Substitutions in a minibinder against a DksA/TraR zinc finger protein

The binder covers two mostly helical patches on its target, a zinc finger DksA/TraR C4-type domain-containing protein. One is a stretch of methionine, alanine and leucine with polar edges. The other is a small hydrophobic spot flanked by charged side chains.

Target sequence: MRVKTENLQRELDQLKAQIGTLEKSLAEKPEYGLGTGAPAVTRWEMDHALLHQLKARKEKIEKRLSQEIDGGYGLCAQCGKPIHTDRLAVLPDARLCINCARIDSER

Starting binder, 89 residues: SGKKKRLIRRLLRIARRLVRRARRRLRSGKGLSPLIIMYYKNAIKQLEADIIILENMDKSDAGDDDIDKEALITLEAKIKKAENEINAQ

Co-folded model of the target and the binder:
Amino acid sequence: MRVKTENLQRELDQLKAQIGTLEKSLAEKPEYGLGTGAPAVTRWEMDHALLHQLKARKEKIEKRLSQEIDGGYGLCAQCGKPIHTDRLAVLPDARLCINCARIDSER
Amino acid sequence: SGKKKRLIRRLLRIARRLVRRARRRLRSGKGLSPLIIMYYKNAIKQLEADIIILENMDKSDAGDDDIDKEALITLEAKIKKAENEINAQ
């Protein structure tokens, strides 16, 4: 659907901007990463956890956009029935519904 | 036969605790950078989405064998990663 793709593209653009801003900000702070062996998360480690979080979300949206363009997103490749939205939310690359995936793994 | 349901309920307890802890840190977090604030806000959104999915799995009338094993394993990894990050504060 054109509206769904526009919403996903808008979120992707926002993520790209956030990632770019964060990467520039982190590069401009040369005092990063000089922790002294404490097990607690340093400021540097937490800033990079956010970057990783945003990049993971970006990758998820890119994969979904690719599937929407190719058609057949959310349909089981084996039986043609819809894949449950919760399954796709957790496993965006899933090509089989729960039932077909279970049968396939038992072979 | 009840192993997946027990895991779901354990993950729910963990995820709900992490949301409460993250929200508490946002409320009382003097000196948090904008970047750390953004991390906690995004983590809460993701954990709340995961909680909804886990609740749906827990409420299902389907037997333990019908629970989406692949999704559950992925949720466990995501929640454990968030736990390590949040508890390391």
């Amino acid at each position: 659907m054109r509206v769904k793709t526009e919403n996903l593209q808008r979120e992707l653009d926002q993520l790209k901007a956030q990632i770019g801003t964060l990467e520039k900000s982190l590069a401009e702070k040369p005092e990063y990463g000089l922790g002294t062996g404490a097990p607690a998360v340093t400021r540097w480690e937490m800033d990079h956890a956010l970057l990783h979080q945003l990049k993971a979300r970006k990758e998820k949206i890119e994969k979904r956009l690719s599937q929407e363009i190719d058609g057949g997103y959310g349909l089981c490749a084996q039986c043609g029935k819809p894949i449950h939205t919760d399954r796709l939310a957790v496993l965006p690359d899933a090509r089989l519904c729960i039932n077909c995936a279970r049968i396939d793994s038992e072979r | 036969s009840g192993k997946k349901k027990r895991l779901i309920r354990r993950l729910l307890r963990i995820a709900r605790r992490l949301v409460r802890r993250a929200r508490r840190r946002l409320r009382s977090g003097k000196g948090l950078s904008p970047l750390i604030i953004m991390y906690y806000k995004n983590a809460i959104k993701q954990l709340e989405a995961d909680i909804i999915i886990l609740e749906n799995m827990d409420k299902s009338d389907a037997g333990d064998d019908d629970i989406d094993k692949e999704a559950l394993i992925t949720l466990e990894a995501k929640i454990k990663k968030a736990e390590n990050e949040i508890n390391a504060q």

At the first patch, L35, I36, M38 and Y39 of binder helix 2 cover the area around target M46 and L50, while binder N42 hydrogen-bonds to target Q53. At the second, binder I53, A71, T74 and L75 gather around target V90. Beside them, binder N56 hydrogen-bonds to target D86, binder D68 and E70 form salt bridges with target R87, and binder D66 forms one with target R102.

All structures and binding effects here are computed, not measured, and may be mistaken. Each trial makes substitutions in the reference, meaning the best binder so far, and is compared with it.

Trial 1. Given Y39R in helix 2 and L75I in helix 3, the variant is expected to fall far short of the reference in binding. Y39 lies against target M46, A49, L50 and Q53, and L75 against target V90, but the variant cannot be placed reliably on the target. Putting a charge in place of a ring may spoil the first patch, and moving the leucine's branch may spoil the second. Their shares cannot be separated.

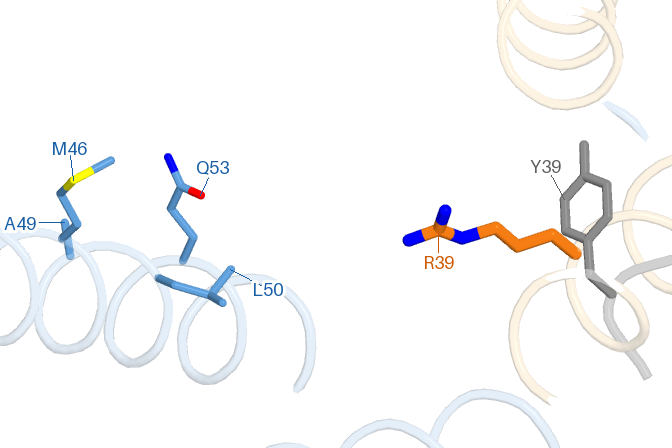
Y39R beside target M46, A49, L50 and Q53, with the old side chain gray, the new one orange and target residues blue. Each close-up shows one of several predicted models, with close polar atoms joined by dashes; the text counts only contacts that most of the models share.

Trial 2. N56Q, in helix 2, has as its predicted consequence a loss in complex formation. The asparagine hydrogen-bonds to target D86, whereas the glutamine only grazes it. Both carry an amide, so the extra methylene probably moves that group out of bonding position.

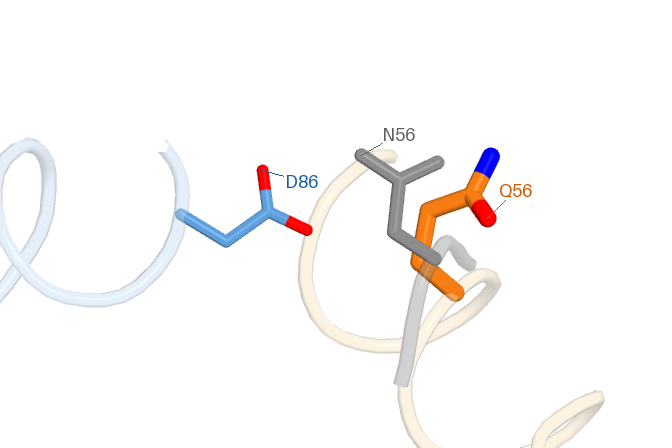
N56Q beside target D86.

Trial 3. Given E70P and L75Y in helix 3, modelled binding is greatly diminished. The original residues pair with target R87 and rest on target V90, respectively, and without them no dependable complex emerges. Proline removes a charge and can distort a helix, while tyrosine may be too large for the leucine's place. Either could account for the loss.

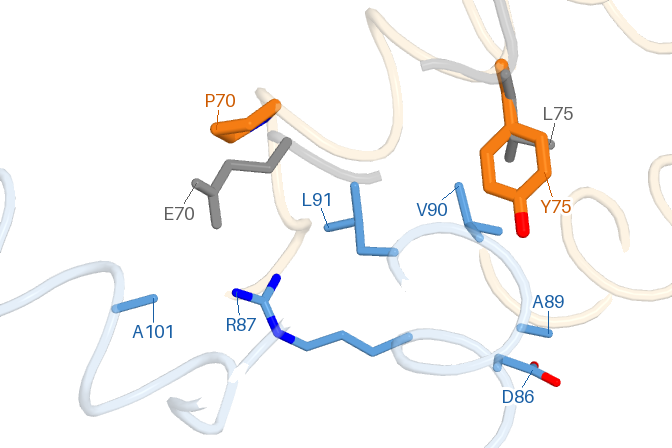
E70P and L75Y laid onto the reference pose, near target R87, V90 and L91.

Trial 4. If you make A43K in helix 2 together with L75F, predicted binding goes down sharply. In the reference, A43 only brushes target Q53 and L75 sits on target V90. The variant's placement is uncertain. Each heavy loss so far includes a replacement of L75, which suggests that leucine's shape matters, although none isolates it.

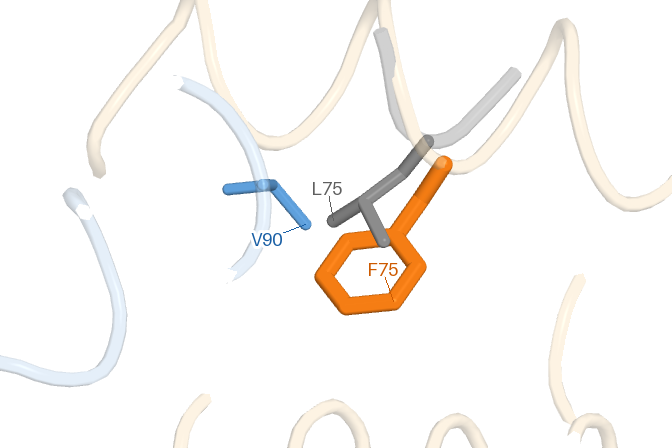
L75F beside target V90.

Trial 5. Given A43T in helix 2 and K78Q in helix 3, the variant is expected to surpass the reference in binding. Threonine turns the alanine's marginal contact with target Q53 into a hydrogen bond. K78 holds a positive charge near target K60, and glutamine removes that charge without forming a lasting contact of its own. The added bond, the relief of repulsion or both may be responsible. This variant becomes the reference.

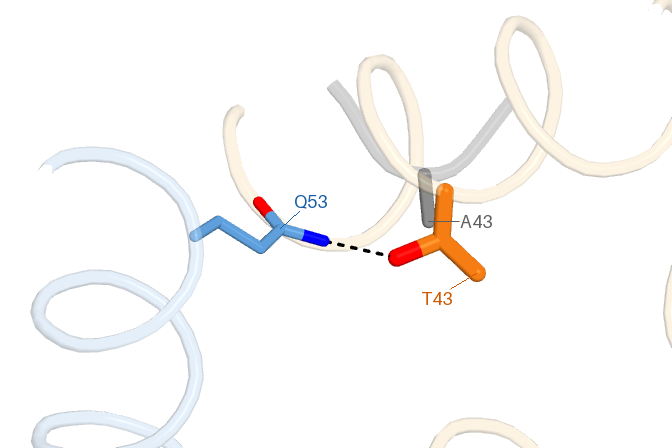
A43T beside target Q53.

Trial 6. I36M in helix 2 and D66E in the loop before helix 3 make no clear difference to predicted complex formation. Methionine lies against target M46 as isoleucine does, keeping a nonpolar contact. Glutamate gives up the aspartate's salt bridge with target R102 and only skims that residue and target I98, so the bridge may contribute little. Neither substitution is kept.

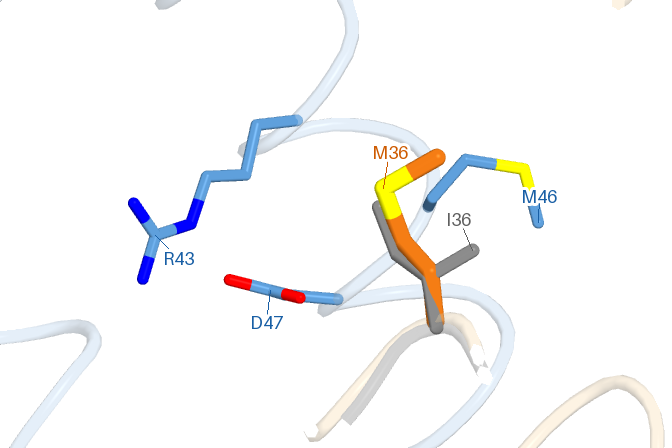
I36M near target R43, M46 and D47.

Trial 7. Given E85F and A88L near the end of helix 3, expected binding is diminished. E85 rests on target A49, while the phenylalanine meets target M46 instead. The backbone hydrogen bond from A88 to target T42 disappears, and leucine finds no stable partner. Binder L35 and M38 also lose target L50, and binder I36 loses target M46. The larger hydrophobic side chains may be displacing helix 2 from its patch.

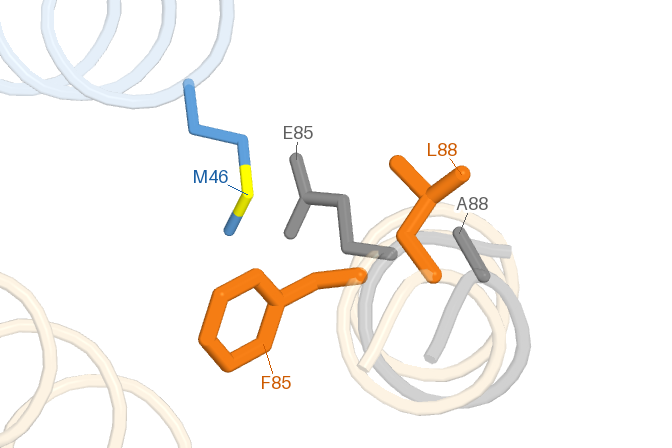
E85F and A88L near target M46, with the old binder laid onto the new pose.

Trial 8. If you make N56R, predicted binding stays about where it is. The hydrogen bond to target D86 becomes a salt bridge. Unlike glutamine, arginine keeps hold of the aspartate, but the cost of desolvating and ordering its long side chain may cancel any benefit from the charge. The reference keeps N56.

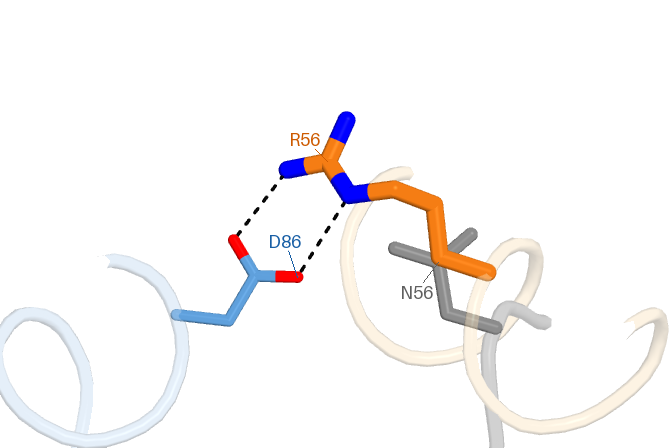
N56R beside target D86.

Trial 9. Given Y39H and Y40Q in helix 2, the variant is expected to bind far less well than the reference. Histidine still touches target L50 and hydrogen-bonds to target Q53, but no longer covers target M46 or A49. Glutamine loses the contact that Y40 makes with target M46. Binder N42 and T43 both lose their hydrogen bonds to target Q53, so the damage plausibly combines poorer hydrophobic coverage with a disturbed polar network.

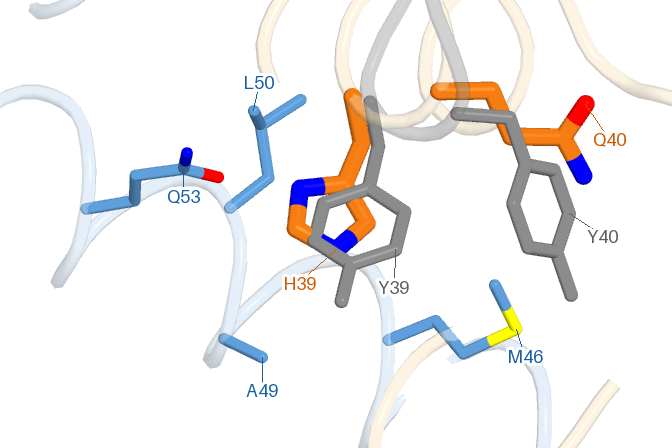
Y39H and Y40Q near target M46, A49, L50 and Q53.

Trial 10. For Y39F with E85M, the computed consequence for complex formation is a loss. Of the tyrosine's target partners, phenylalanine keeps only L50. Methionine leaves target A49 and lies just within reach of target M46 and Q53. Binder M38 gains a contact with target Q18, while binder N42 loses its bond to target Q53. The tyrosine hydroxyl may help position the ring, though E85M could also be responsible.

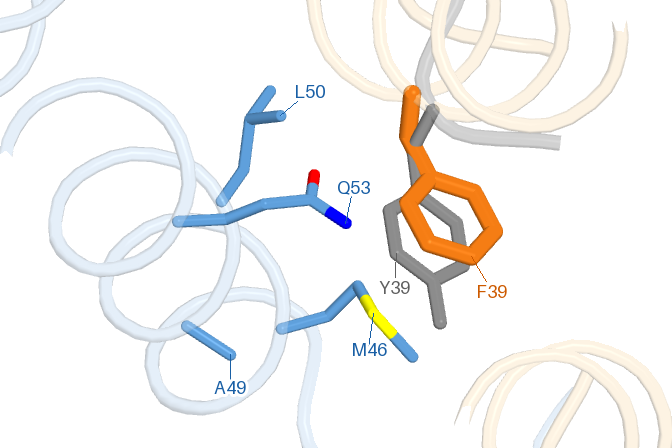
Y39F near target M46, A49, L50 and Q53.

Trial 11. Given D66H in the loop and T74V in helix 3, modelled binding is essentially unaltered. Histidine replaces the salt bridge to target R102 with a hydrogen bond. Valine, close to threonine in shape, keeps the contacts with target V90 and L91, suggesting that the hydroxyl is dispensable here. Binder Y40 also comes away from target M46. The reference stands.

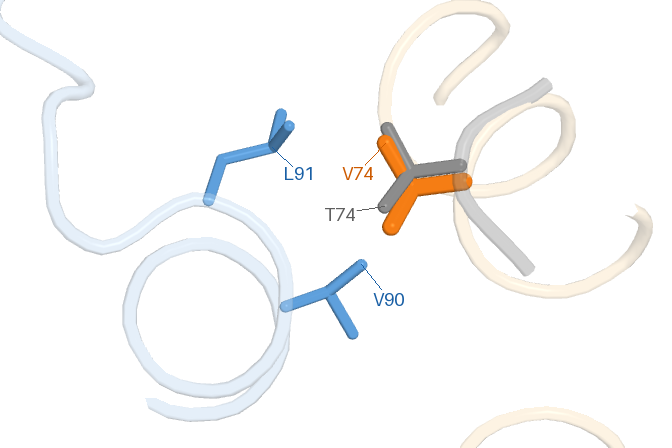
T74V beside target V90 and L91.

Trial 12. If you make D66E alone, predicted binding stays roughly level. The longer side chain again loses the salt bridge, making only glancing contact with target I98 and R102. With no accompanying substitution to mask a loss, this is more direct evidence that the loop's ion pair adds little.

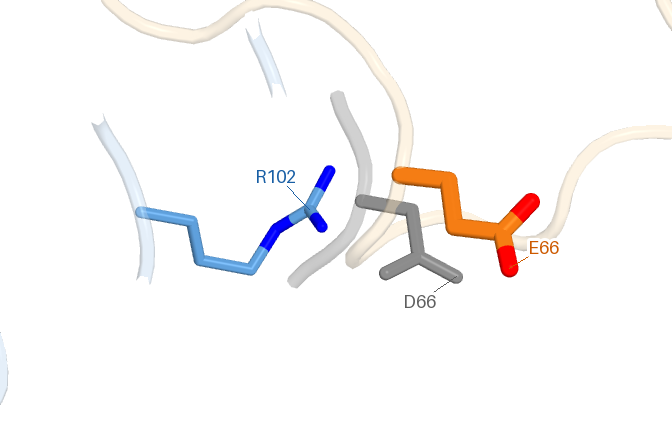
D66E beside target R102.

Trial 13. Given D66Q in the loop and A71Q in helix 3, the variant is expected to trail the reference in binding by a wide margin. D66 pairs with target R102 and A71 sits against target V90, but the variant has no trustworthy bound arrangement from which to read new contacts. Since position 66 tolerates other replacements, A71Q is the likelier cause: a long polar side chain may not fit where a methyl group meets valine.

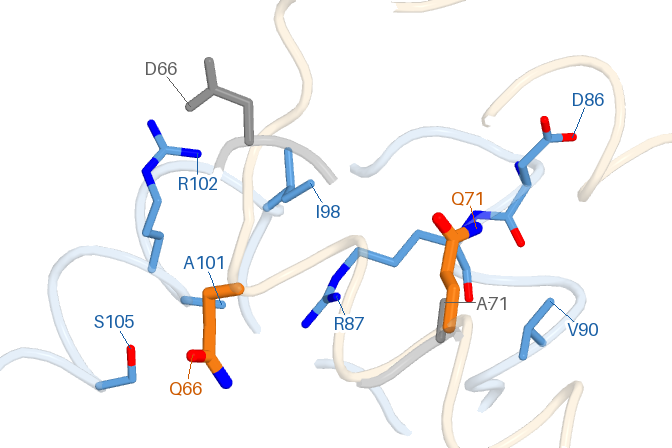
A71Q and D66Q laid onto the reference pose, near target R87, V90, I98 and R102.

Trial 14. L35N, in helix 2, brings a predicted gain in complex formation. The leucine touches target L22 and L50. Asparagine keeps the L50 contact, gives up L22 and hydrogen-bonds to target D47, while binder Y40 loses its contact with target M46. An amide probably suits this acidic edge of the hydrophobic patch better than a hydrocarbon does. L35N joins A43T and K78Q in the reference.

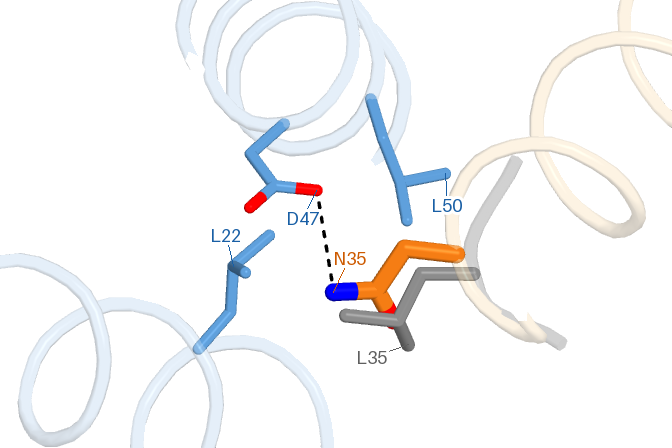
L35N near target L22, D47 and L50.

Trial 15. Given K5R in helix 1 and I73E in helix 3, expected binding is much the same. Neither position has a persistent contact with the target before or after, which probably explains why even exchanging a hydrophobic side chain for an acid has little effect. Neither is carried forward.

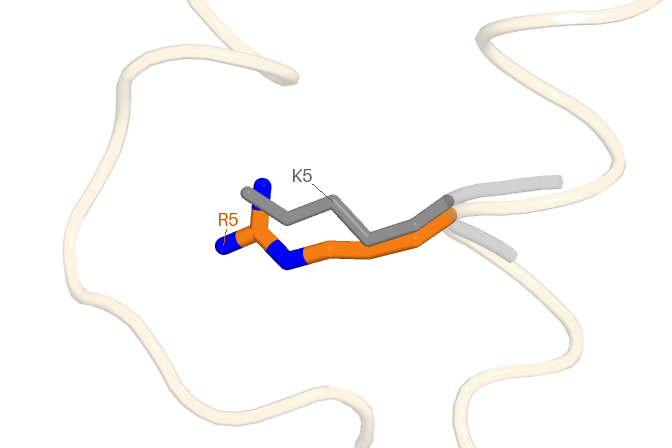
K5R, with no target residue near enough to be drawn.

Trial 16. If you make I53V in helix 2, computed binding holds about steady. Valine is one carbon smaller than isoleucine but shares its branching, and it still rests on target D86 and V90. The extra carbon appears unnecessary, although removing it offers no advantage, and I53 stays.

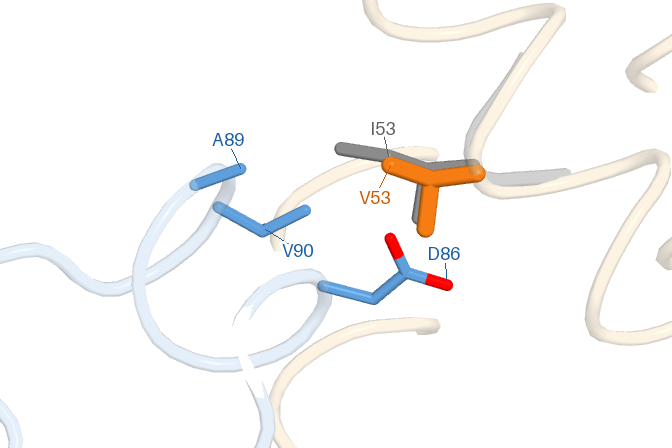
I53V near target D86, A89 and V90.

Trial 17. Given N56R and D66E together, the variant is expected to roughly equal the reference in binding. Position 56 trades its hydrogen bond to target D86 for a salt bridge, while position 66 loses its bridge to target R102. Each is neutral alone in the earlier reference, so this looks more like two small effects than large opposing ones. The pair is not kept.

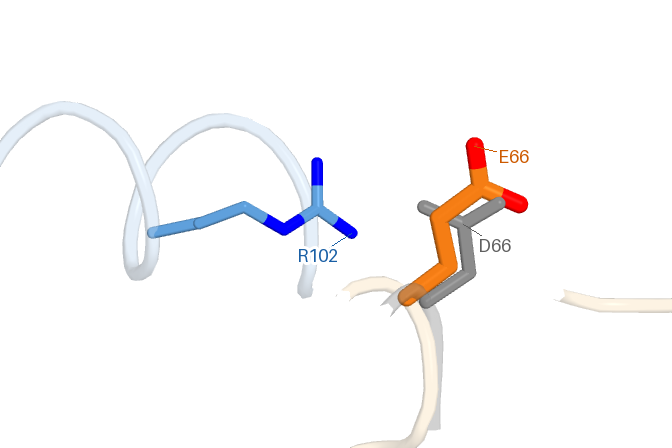
D66E near target R102.

Trial 18. I36M with N56R makes no appreciable difference to modelled complex formation. Methionine preserves the contact with target M46, arginine again pairs with target D86, and binder Y40 regains target M46. That Y40 contact comes and goes without tracking the outcome, so it is probably secondary. The reference is unchanged.

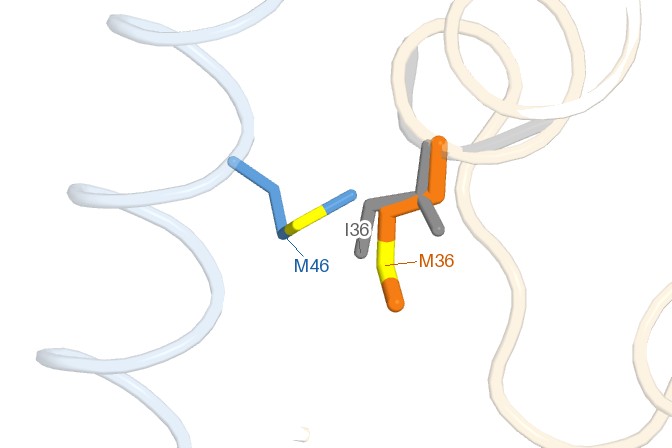
I36M beside target M46.

Trial 19. Given E70L in helix 3, predicted binding is diminished. Leucine gains a nonpolar contact with target L91 but gives up the glutamate's salt bridge to target R87, and binder D68 no longer lies snugly against that arginine. The glutamate may both balance the arginine's charge and hold it in position, which the new contact apparently cannot make up for.

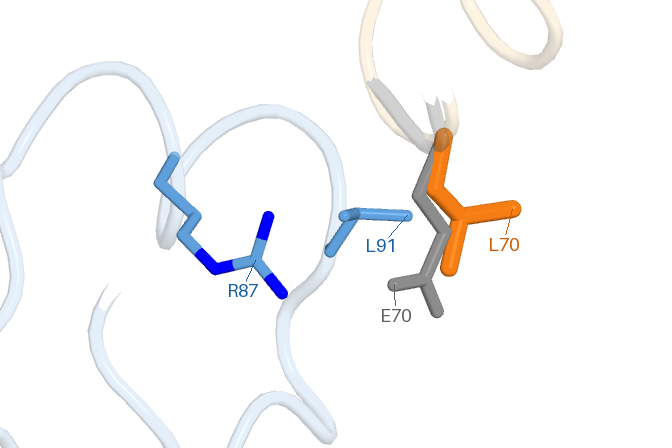
E70L near target R87 and L91.

The best design overall is the variant from trial 14, carrying L35N, A43T and K78Q. It is predicted to bind far better than the starting design, and its interface is modelled with confidence.

Final binder: SGKKKRLIRRLLRIARRLVRRARRRLRSGKGLSPNIIMYYKNTIKQLEADIIILENMDKSDAGDDDIDKEALITLEAQIKKAENEINAQ

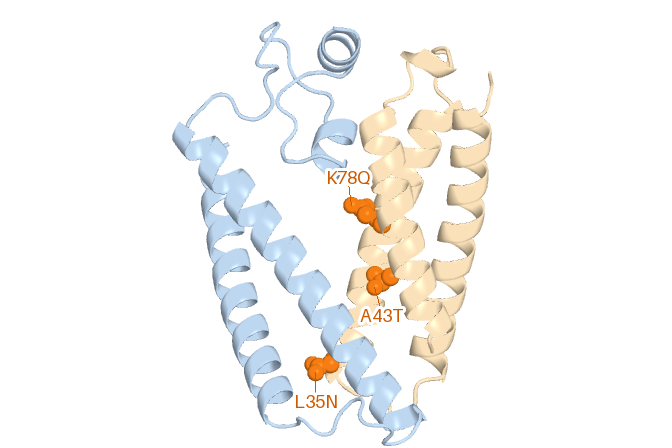
The final complex, with the target pale blue, the binder pale orange and the side chains changed by L35N, A43T and K78Q as orange spheres.

At the first patch, the predictions favor a hydrophobic center with hydrogen bonds around its edge. Binder Y39 spans target M46, A49, L50 and Q53, supported by nonpolar side chains at binder positions 36 and 38 and by contacts from binder E85 and Q89. Short polar side chains suit the rim, with binder N35 facing target D47 and binder N42 and T43 facing target Q53. Neutral glutamine at binder position 78 appears preferable to lysine near target K60, though its contribution is not separated from that of T43.

At the second patch, they favor compact side chains around target V90: alanine at binder position 71, leucine at 75, isoleucine or valine at 53, and threonine or valine at 74. Target R87 is met by the acids at binder positions 68 and 70, and target D86 by asparagine or arginine at binder position 56. Binder position 66 is more permissive.

The predictions argue most directly against glutamine at binder position 56 and against trading the E70 salt bridge for a leucine contact. On the less certain evidence of paired substitutions, they also discourage replacing binder Y39 or L75, enlarging A71, putting proline at position 70, and adding bulky hydrophobic side chains at the end of helix 3.